Engineer: A long, charged arginine stands among alanines and leucines on a helix of our target, 7,8-dihydroneopterin aldolase from Actinomycetes.

The target sequence is: MSTGRTAGAGSPAGGGGPGAPRRGLDRIALRGVRARGRHGVLAHEREGGQWFVVDVVLELDTAPAAATDDLALTADYGAVARAVVGLVEGEPVALVETLAERVAALCLAQGPVQAVEVTVHKPQAPVDVPFEDVAVTVRRTRG

The starting nanobody is: QVQLQESGGGLVQAGGSLRLSCAASGNSSDFDVMGWYRQAPGKEREFVAAIVGDSFKDYADSVKGRFTISRDNAKNTVYLQMNSLKPEDTAVYYCASGFFEYWGQGTQVTVSS

Co-folded model of the target and the binder:
Amino acid sequence: MSTGRTAGAGSPAGGGGPGAPRRGLDRIALRGVRARGRHGVLAHEREGGQWFVVDVVLELDTAPAAATDDLALTADYGAVARAVVGLVEGEPVALVETLAERVAALCLAQGPVQAVEVTVHKPQAPVDVPFEDVAVTVRRTRG
Amino acid sequence: QVQLQESGGGLVQAGGSLRLSCAASGNSSDFDVMGWYRQAPGKEREFVAAIVGDSFKDYADSVKGRFTISRDNAKNTVYLQMNSLKPEDTAVYYCASGFFEYWGQGTQVTVSS
């Protein structure tokens, strides 16, 4: 049985909360991954495409990789970047939310990654007022 | 709600091939991203392959070029074609979906040398 947090159990048990917190997860940030995609509902979006920018923050415990200098124990952010570009350039979806969900799922598929925060920027979104950016941010954890 | 059932495992000699299937039932929104994982005795579960939507595919480096993931949306089924199998591929293979909330029971693949 895990010695971590369970239905209110943990070791050592502190005050009124769950057991003593473990060290927080470390973060690896991959920002500004830029690719063209055809995501959206409008014909010109589906036919001509537009630029998307994706930020990813991966949450994992990096200590094991650092202790052994072992690449296999950490996240491969180069592979993540390539997968993100492939996803953005690939099969179009209607909603930026869907794209963000798919990116999050791909990131969580990486073994050490416990949680991820994904922001998808659509700066050329067809919004009928002046603006700088439209972005959707999701955070997902390994289940 | 969602159920995943793997099949197609078995015993095979090194260099051989197997095709795993994962039949999914339940809410179709949870099947947009499907993946295969494996766990060898005494090791942690590791990522093998994922398919996103209809055609985007990702693989662990250890299986690239040997394994192919695919799906048949009409049958709600994801496949893993495993070629050039090695003893190191021996593991229980699991299908997963829904941000890895839903897992199948697993199917044993044993590769003898």

Analyst: That is the target's Arg102. Numbering runs sequentially along each chain, without an antibody scheme. Every structure here, and every judgment of whether binding rises, falls or holds, is computed rather than measured.

Engineer: The first trial is G53E/S55H/F56Q, all in the binder's CDR2. How does it fare?

Analyst: It is inferior by the score, so the start remains the parent, meaning the best design so far. The loop gains charge and loses a phenyl ring, but neither design has a reliable placement on the target, so contacts cannot explain the result.

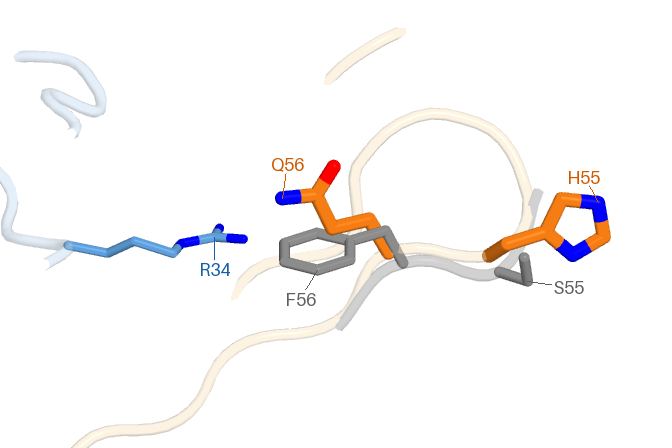
F56Q and S55H with target Arg34, the old binder overlaid on the new pose, showing old side chains in gray, new ones in orange and target residues in blue. Only one of the repeated predictions is pictured each time, with dashes for its possible hydrogen bonds; the text counts only contacts that most of the models share.

Engineer: What about D32F/D54Y/F100Y, one replacement in each CDR?

Analyst: This too is inferior by the score and is dropped. Two aspartates become aromatic and a phenylalanine gains a hydroxyl, yet the binder's position stays uncertain.

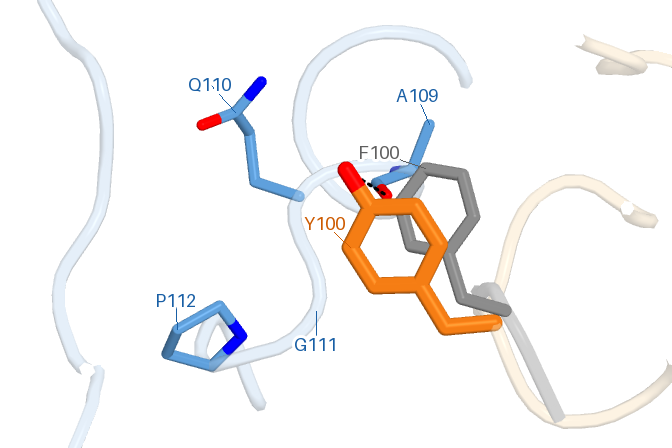
F100Y with target Ala109, Gln110, Gly111 and Pro112, the old binder overlaid on the new pose.

Engineer: And D54S alone, in CDR2?

Analyst: The modelled interface improves, and this becomes the parent. The binder now adopts a defined pose, with its Ser54 hydrogen-bonded to Glu91 in a target loop. Aspartate probably repels that glutamate, whereas a small, neutral serine can donate a hydrogen bond to it.

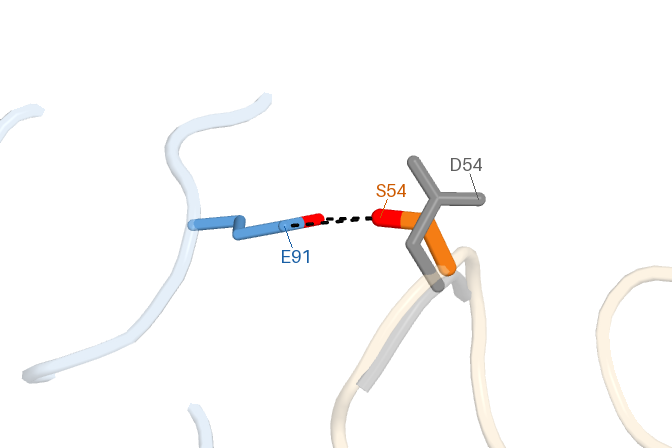
D54S with target Glu91.

Engineer: What does F99P do in CDR3?

Analyst: The modelled interface deteriorates sharply, so the parent stays. The binder's Phe99 lies against target Ala104, Ala105, Leu108 and Arg140, and its backbone hydrogen-bonds to that of Gly143. With proline, no dependable pose remains. Proline is smaller, restricts the backbone and lacks an amide hydrogen, any of which might unsettle this parent.

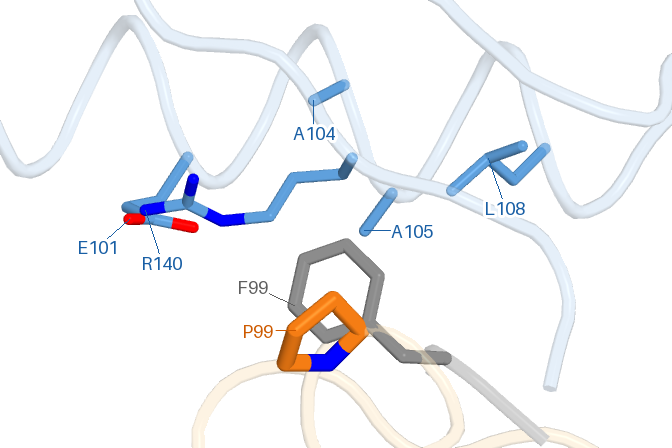
F99P with target Glu101, Ala104, Ala105, Leu108 and Arg140.

Engineer: Suppose it comes with CDR1 and CDR3 partners, as V33I/F99P/F100W?

Analyst: That is far inferior by the score and is not kept. In the parent, Val33 touches target Ala105, while Phe100 rests on target Leu108, Ala109 and Arg142. The variant cannot be placed reliably. Proline may be enough to explain this, and the larger side chains do not compensate.

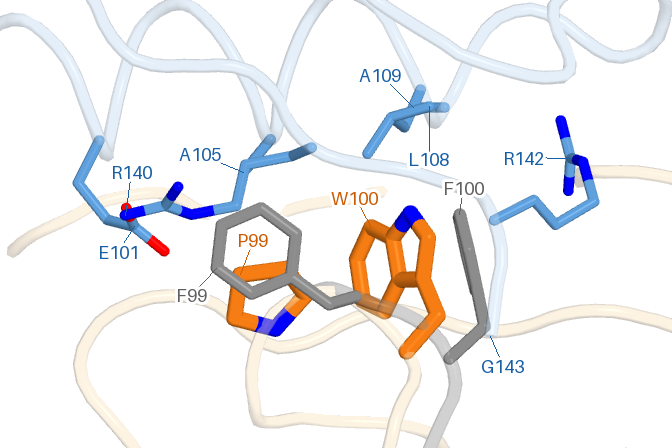
F99P and F100W with target Glu101, Ala105, Leu108, Ala109, Arg140, Arg142 and Gly143.

Engineer: How about V33I/D58Y/F100W, spanning the three CDRs?

Analyst: It is about level by the score, and the parent stands. The binder's Ile33 adds contact with target Arg102. Where its Asp58 only grazes target Ala83 and Leu106, Tyr58 presses against them and hydrogen-bonds to Gln110. Its Trp100 hydrogen-bonds to the target's Ala105 backbone but leaves Arg142. Other losses may offset the gains: binder Tyr37 parts from target Ala109, and binder Phe99 loses target Ala104 and the Gly143 bond.

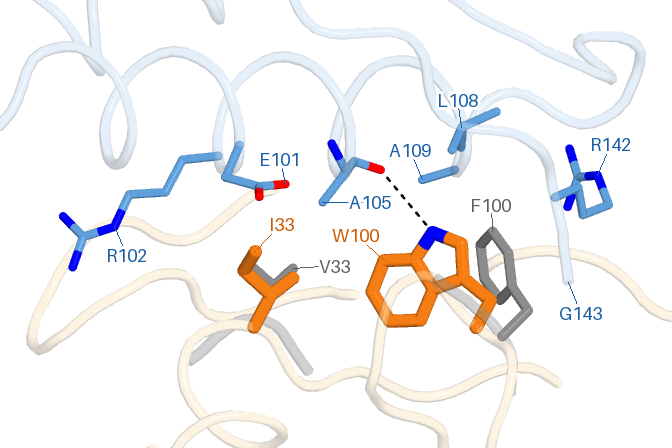
F100W and V33I with target Glu101, Arg102, Ala105, Leu108, Ala109, Arg142 and Gly143.

Engineer: What comes of V52L/F99I/F100P, in CDR2 and CDR3?

Analyst: The modelled interface deteriorates greatly, and the variant is set aside. The parent's Val52 sits against target Arg102 and Leu106, while the variant has no settled pose. Removing both CDR3 rings plausibly costs hydrophobic cover around target Leu108, though no replacement is tested separately.

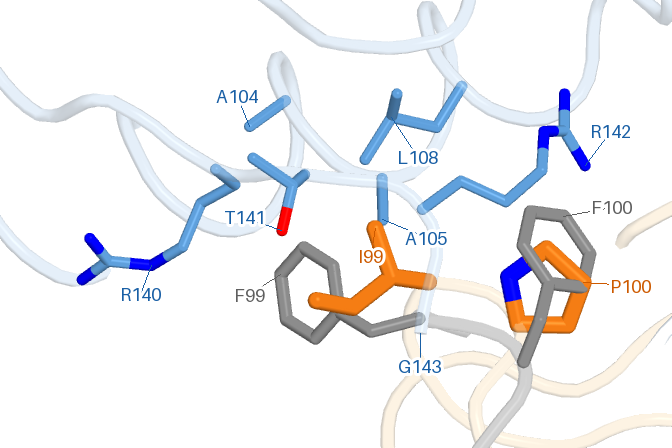
F99I and F100P with target Ala104, Ala105, Leu108 and Arg140 through Gly143, the variant overlaid on the parent's pose.

Engineer: And F31L/S54D/K57P, in CDR1 and CDR2?

Analyst: By the score it is far inferior, so nothing carries forward. The parent's Phe31 and Lys57 make no lasting target contact, but its Ser54 bonds to target Glu91, and the variant's placement is uncertain. Renewed repulsion from aspartate would fit, although proline could also distort CDR2.

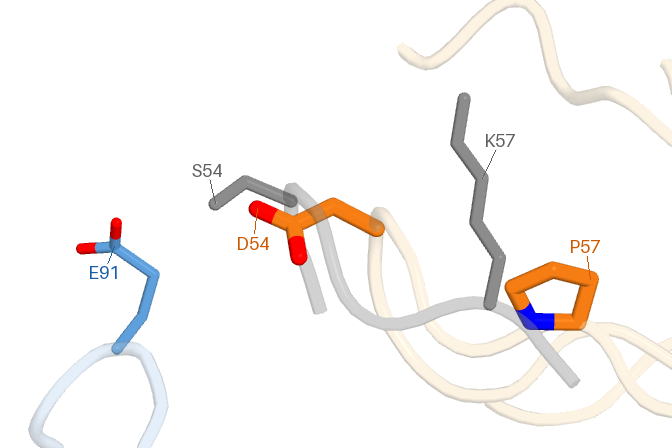
S54D and K57P with target Glu91.

Engineer: Where does V52P/F56L/F100W land?

Analyst: Far inferior by the score, leaving the parent in place. The binder's Phe56 spans target Ala83, Gly86, Leu87 and Leu106, a nonpolar helical surface suited to a flat ring. The variant lacks a trustworthy pose, perhaps because it loses that ring while proline constrains the nearby backbone.

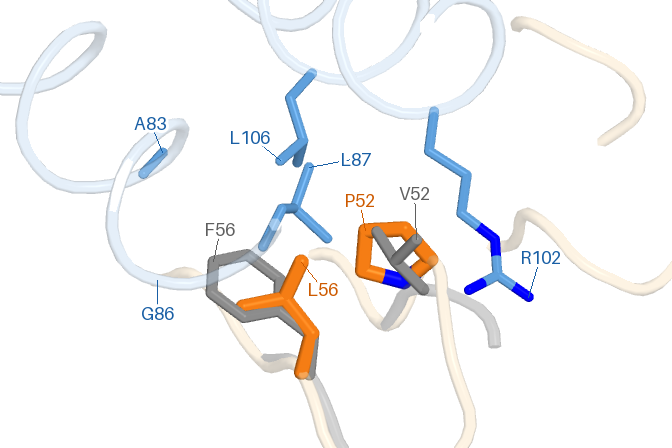
F56L and V52P with target Ala83, Gly86, Leu87, Arg102 and Leu106, the variant overlaid on the parent's pose.

Engineer: What happens with G53P/S54Y/F100N?

Analyst: The modelled interface deteriorates severely, and the parent is retained. Its Gly53, which just brushes target Arg102, becomes rigid, the serine facing target Glu91 becomes bulky, and the ring on target Leu108 and Ala109 becomes a polar amide. No clear pose emerges, and any of these could be responsible.

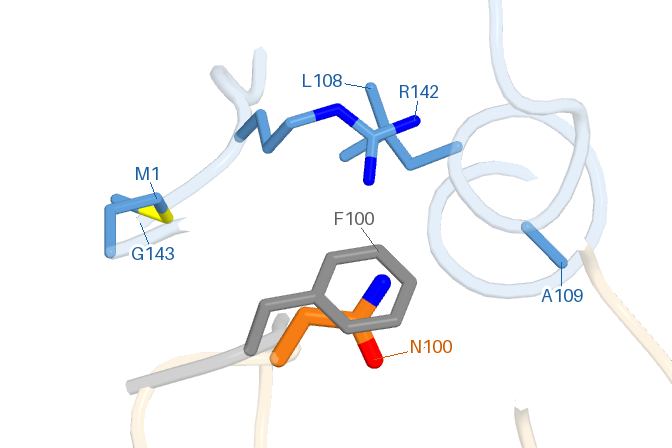
F100N with target Met1, Leu108, Ala109, Arg142 and Gly143, the variant overlaid on the parent's pose.

Engineer: How does D30L/D58Y/F100W compare?

Analyst: It is far superior by the score and becomes the parent. The binder's Tyr58 rests on target Leu106, which aspartate only skims. Its Trp100 keeps target Leu108 and Ala109, gives up Arg142 and hydrogen-bonds to the Ala105 backbone, presumably through the ring NH that phenylalanine lacks. Binder Tyr37 again loses target Ala109.

Yet the same two aromatics bring no net gain alongside V33I. The difference is having D30L instead, and Leu30 in CDR1, like the aspartate before it, has no persistent target contact. The contacts therefore do not explain the size of the gain.

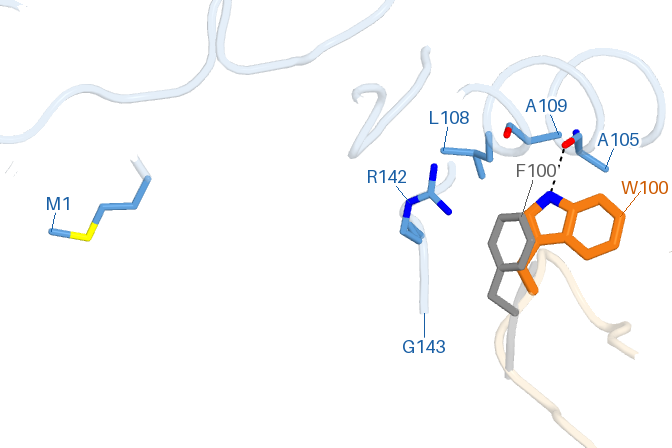
F100W with target Met1, Ala105, Leu108, Ala109, Arg142 and Gly143.

Engineer: On that parent, what does V52I do?

Analyst: The modelled interface deteriorates, so valine stays. The binder's Val52 now touches target Leu87, Arg102 and Leu106. Ile52 loses Leu87, and nearby binder Phe56 loses Leu106. The extra carbon seems to disturb how these side chains share the patch.

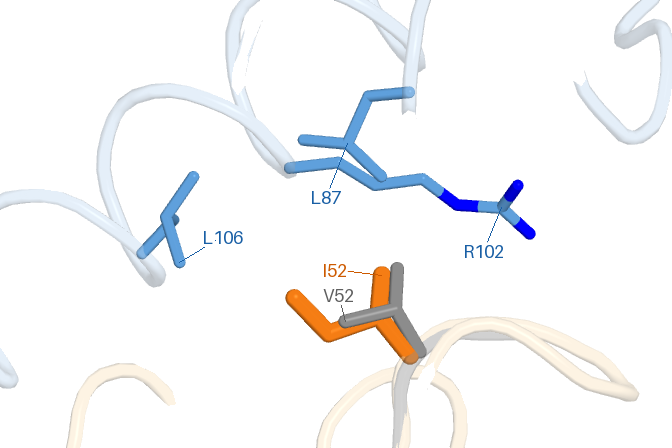
V52I with target Leu87, Arg102 and Leu106.

Engineer: And the combination V33I/V52I/F99P?

Analyst: This one is superior by the score and is the new parent. The binder's Ile33 keeps valine's contacts with target Arg102 and Ala105 and also reaches Glu101. Its Ile52 retains target Leu87, Arg102 and Leu106. Its Pro99 touches only target Arg140, giving up Ala104, Ala105 and Leu108. Target Ala109 passes from binder Trp100 to Tyr58, and the binder's own Glu101 leaves target Gly143.

V52I alone and F99P on an earlier parent are both unfavorable, so their effects appear to depend on their surroundings. The interface may settle differently here, but no single replacement can take the credit.

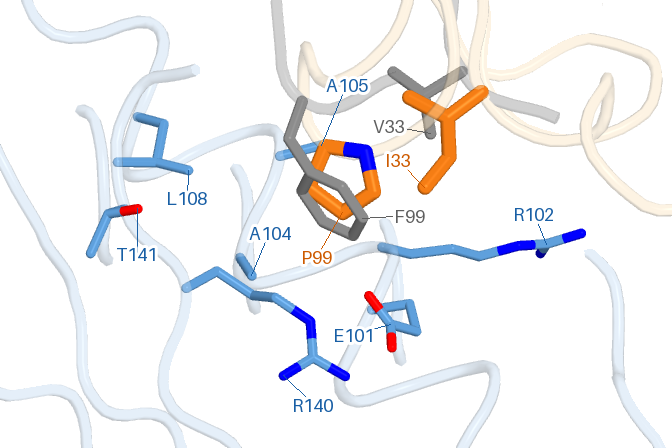
F99P and V33I with target Glu101, Arg102, Ala104, Ala105, Leu108, Arg140 and Thr141.

Engineer: What about F56L by itself?

Analyst: It is far inferior by the score and is discarded. The parent's Phe56 covers target Ala83, Gly86, Leu87 and Leu106, and with leucine the binder has no convincing placement. Hydrophobicity alone seems insufficient. A broad ring can probably lie over the small alanine and glycine in a way that branched leucine cannot.

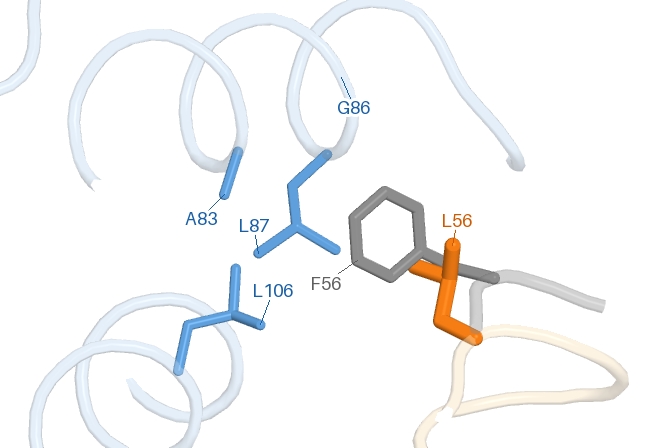
F56L with target Ala83, Gly86, Leu87 and Leu106.

Engineer: And D32G/I52H/S54T, in CDR1 and CDR2?

Analyst: The modelled interface deteriorates steeply, and the parent holds. Its Asp32 forms a salt bridge with target Arg102, its Ile52 lies against that arginine and the neighboring leucines, and its Ser54 hydrogen-bonds to target Glu91 through backbone and side chain. The variant has no reliable pose. Glycine removes the charge, histidine brings polarity to a greasy patch, and threonine may crowd the glutamate, but their effects cannot be separated.

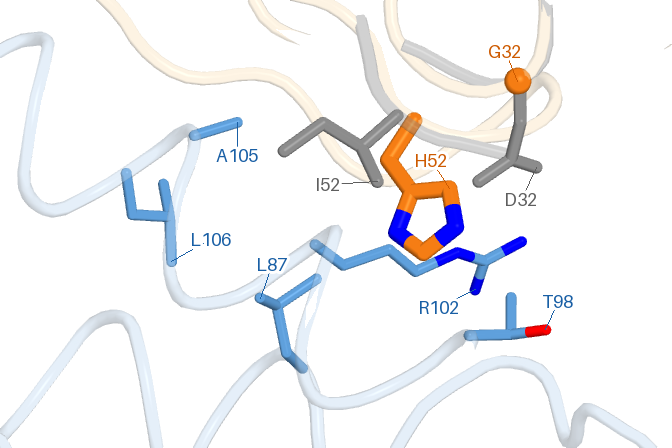
I52H and D32G with target Leu87, Thr98, Arg102, Ala105 and Leu106, the variant overlaid on the parent's pose.

Engineer: Which design is best overall?

Analyst: The one carrying D30L/V33I/V52I/D54S/D58Y/F99P/F100W, which is far superior to the start by the score and has a confidently predicted interface.

Its sequence is: QVQLQESGGGLVQAGGSLRLSCAASGNSSLFDIMGWYRQAPGKEREFVAAIIGSSFKYYADSVKGRFTISRDNAKNTVYLQMNSLKPEDTAVYYCASGPWEYWGQGTQVTVSS

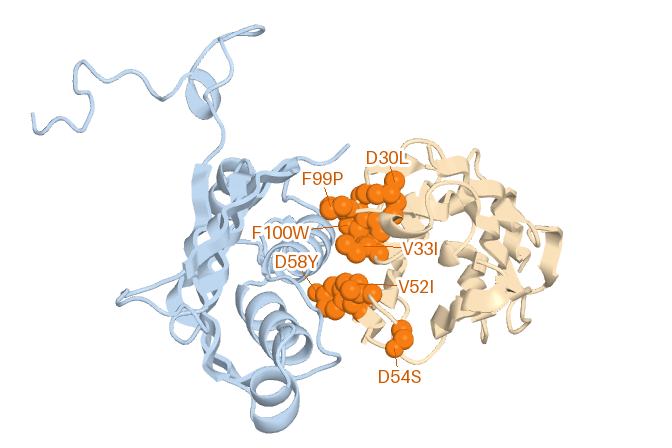
The whole final complex, with the target in pale blue, the binder in pale orange and side chains that differ from the start as orange spheres.

Engineer: So what does this target want from a binder?

Analyst: The predictions favor hydrophobic cover over its helices, with polar partners for the charged residues nearby. The clearest evidence, from single replacements, supports a small, neutral hydrogen-bond donor, Ser54, facing target Glu91, and an aromatic ring, Phe56, over target Ala83, Gly86, Leu87 and Leu106.

Support for the rest comes from combinations and modelled contacts. Target Arg102 takes an acidic partner in binder Asp32, with aliphatic Ile33 and Ile52 alongside. Aromatics that can hydrogen-bond appear to suit two positions: binder Tyr58 covers target Leu106 and Ala109 and bonds to Gln110, while binder Trp100 covers target Leu108 and bonds to the Ala105 backbone. The binder's framework Phe47 also meets target Ala109.

The predictions disfavor aspartate at binder position 54 and leucine at 56, as well as the combinations that put proline in CDR2 or remove the ring at 100. Ile52 and Pro99 are favored only together with Ile33, in a design already carrying Leu30, Tyr58 and Trp100, so they should not be assumed to transfer singly.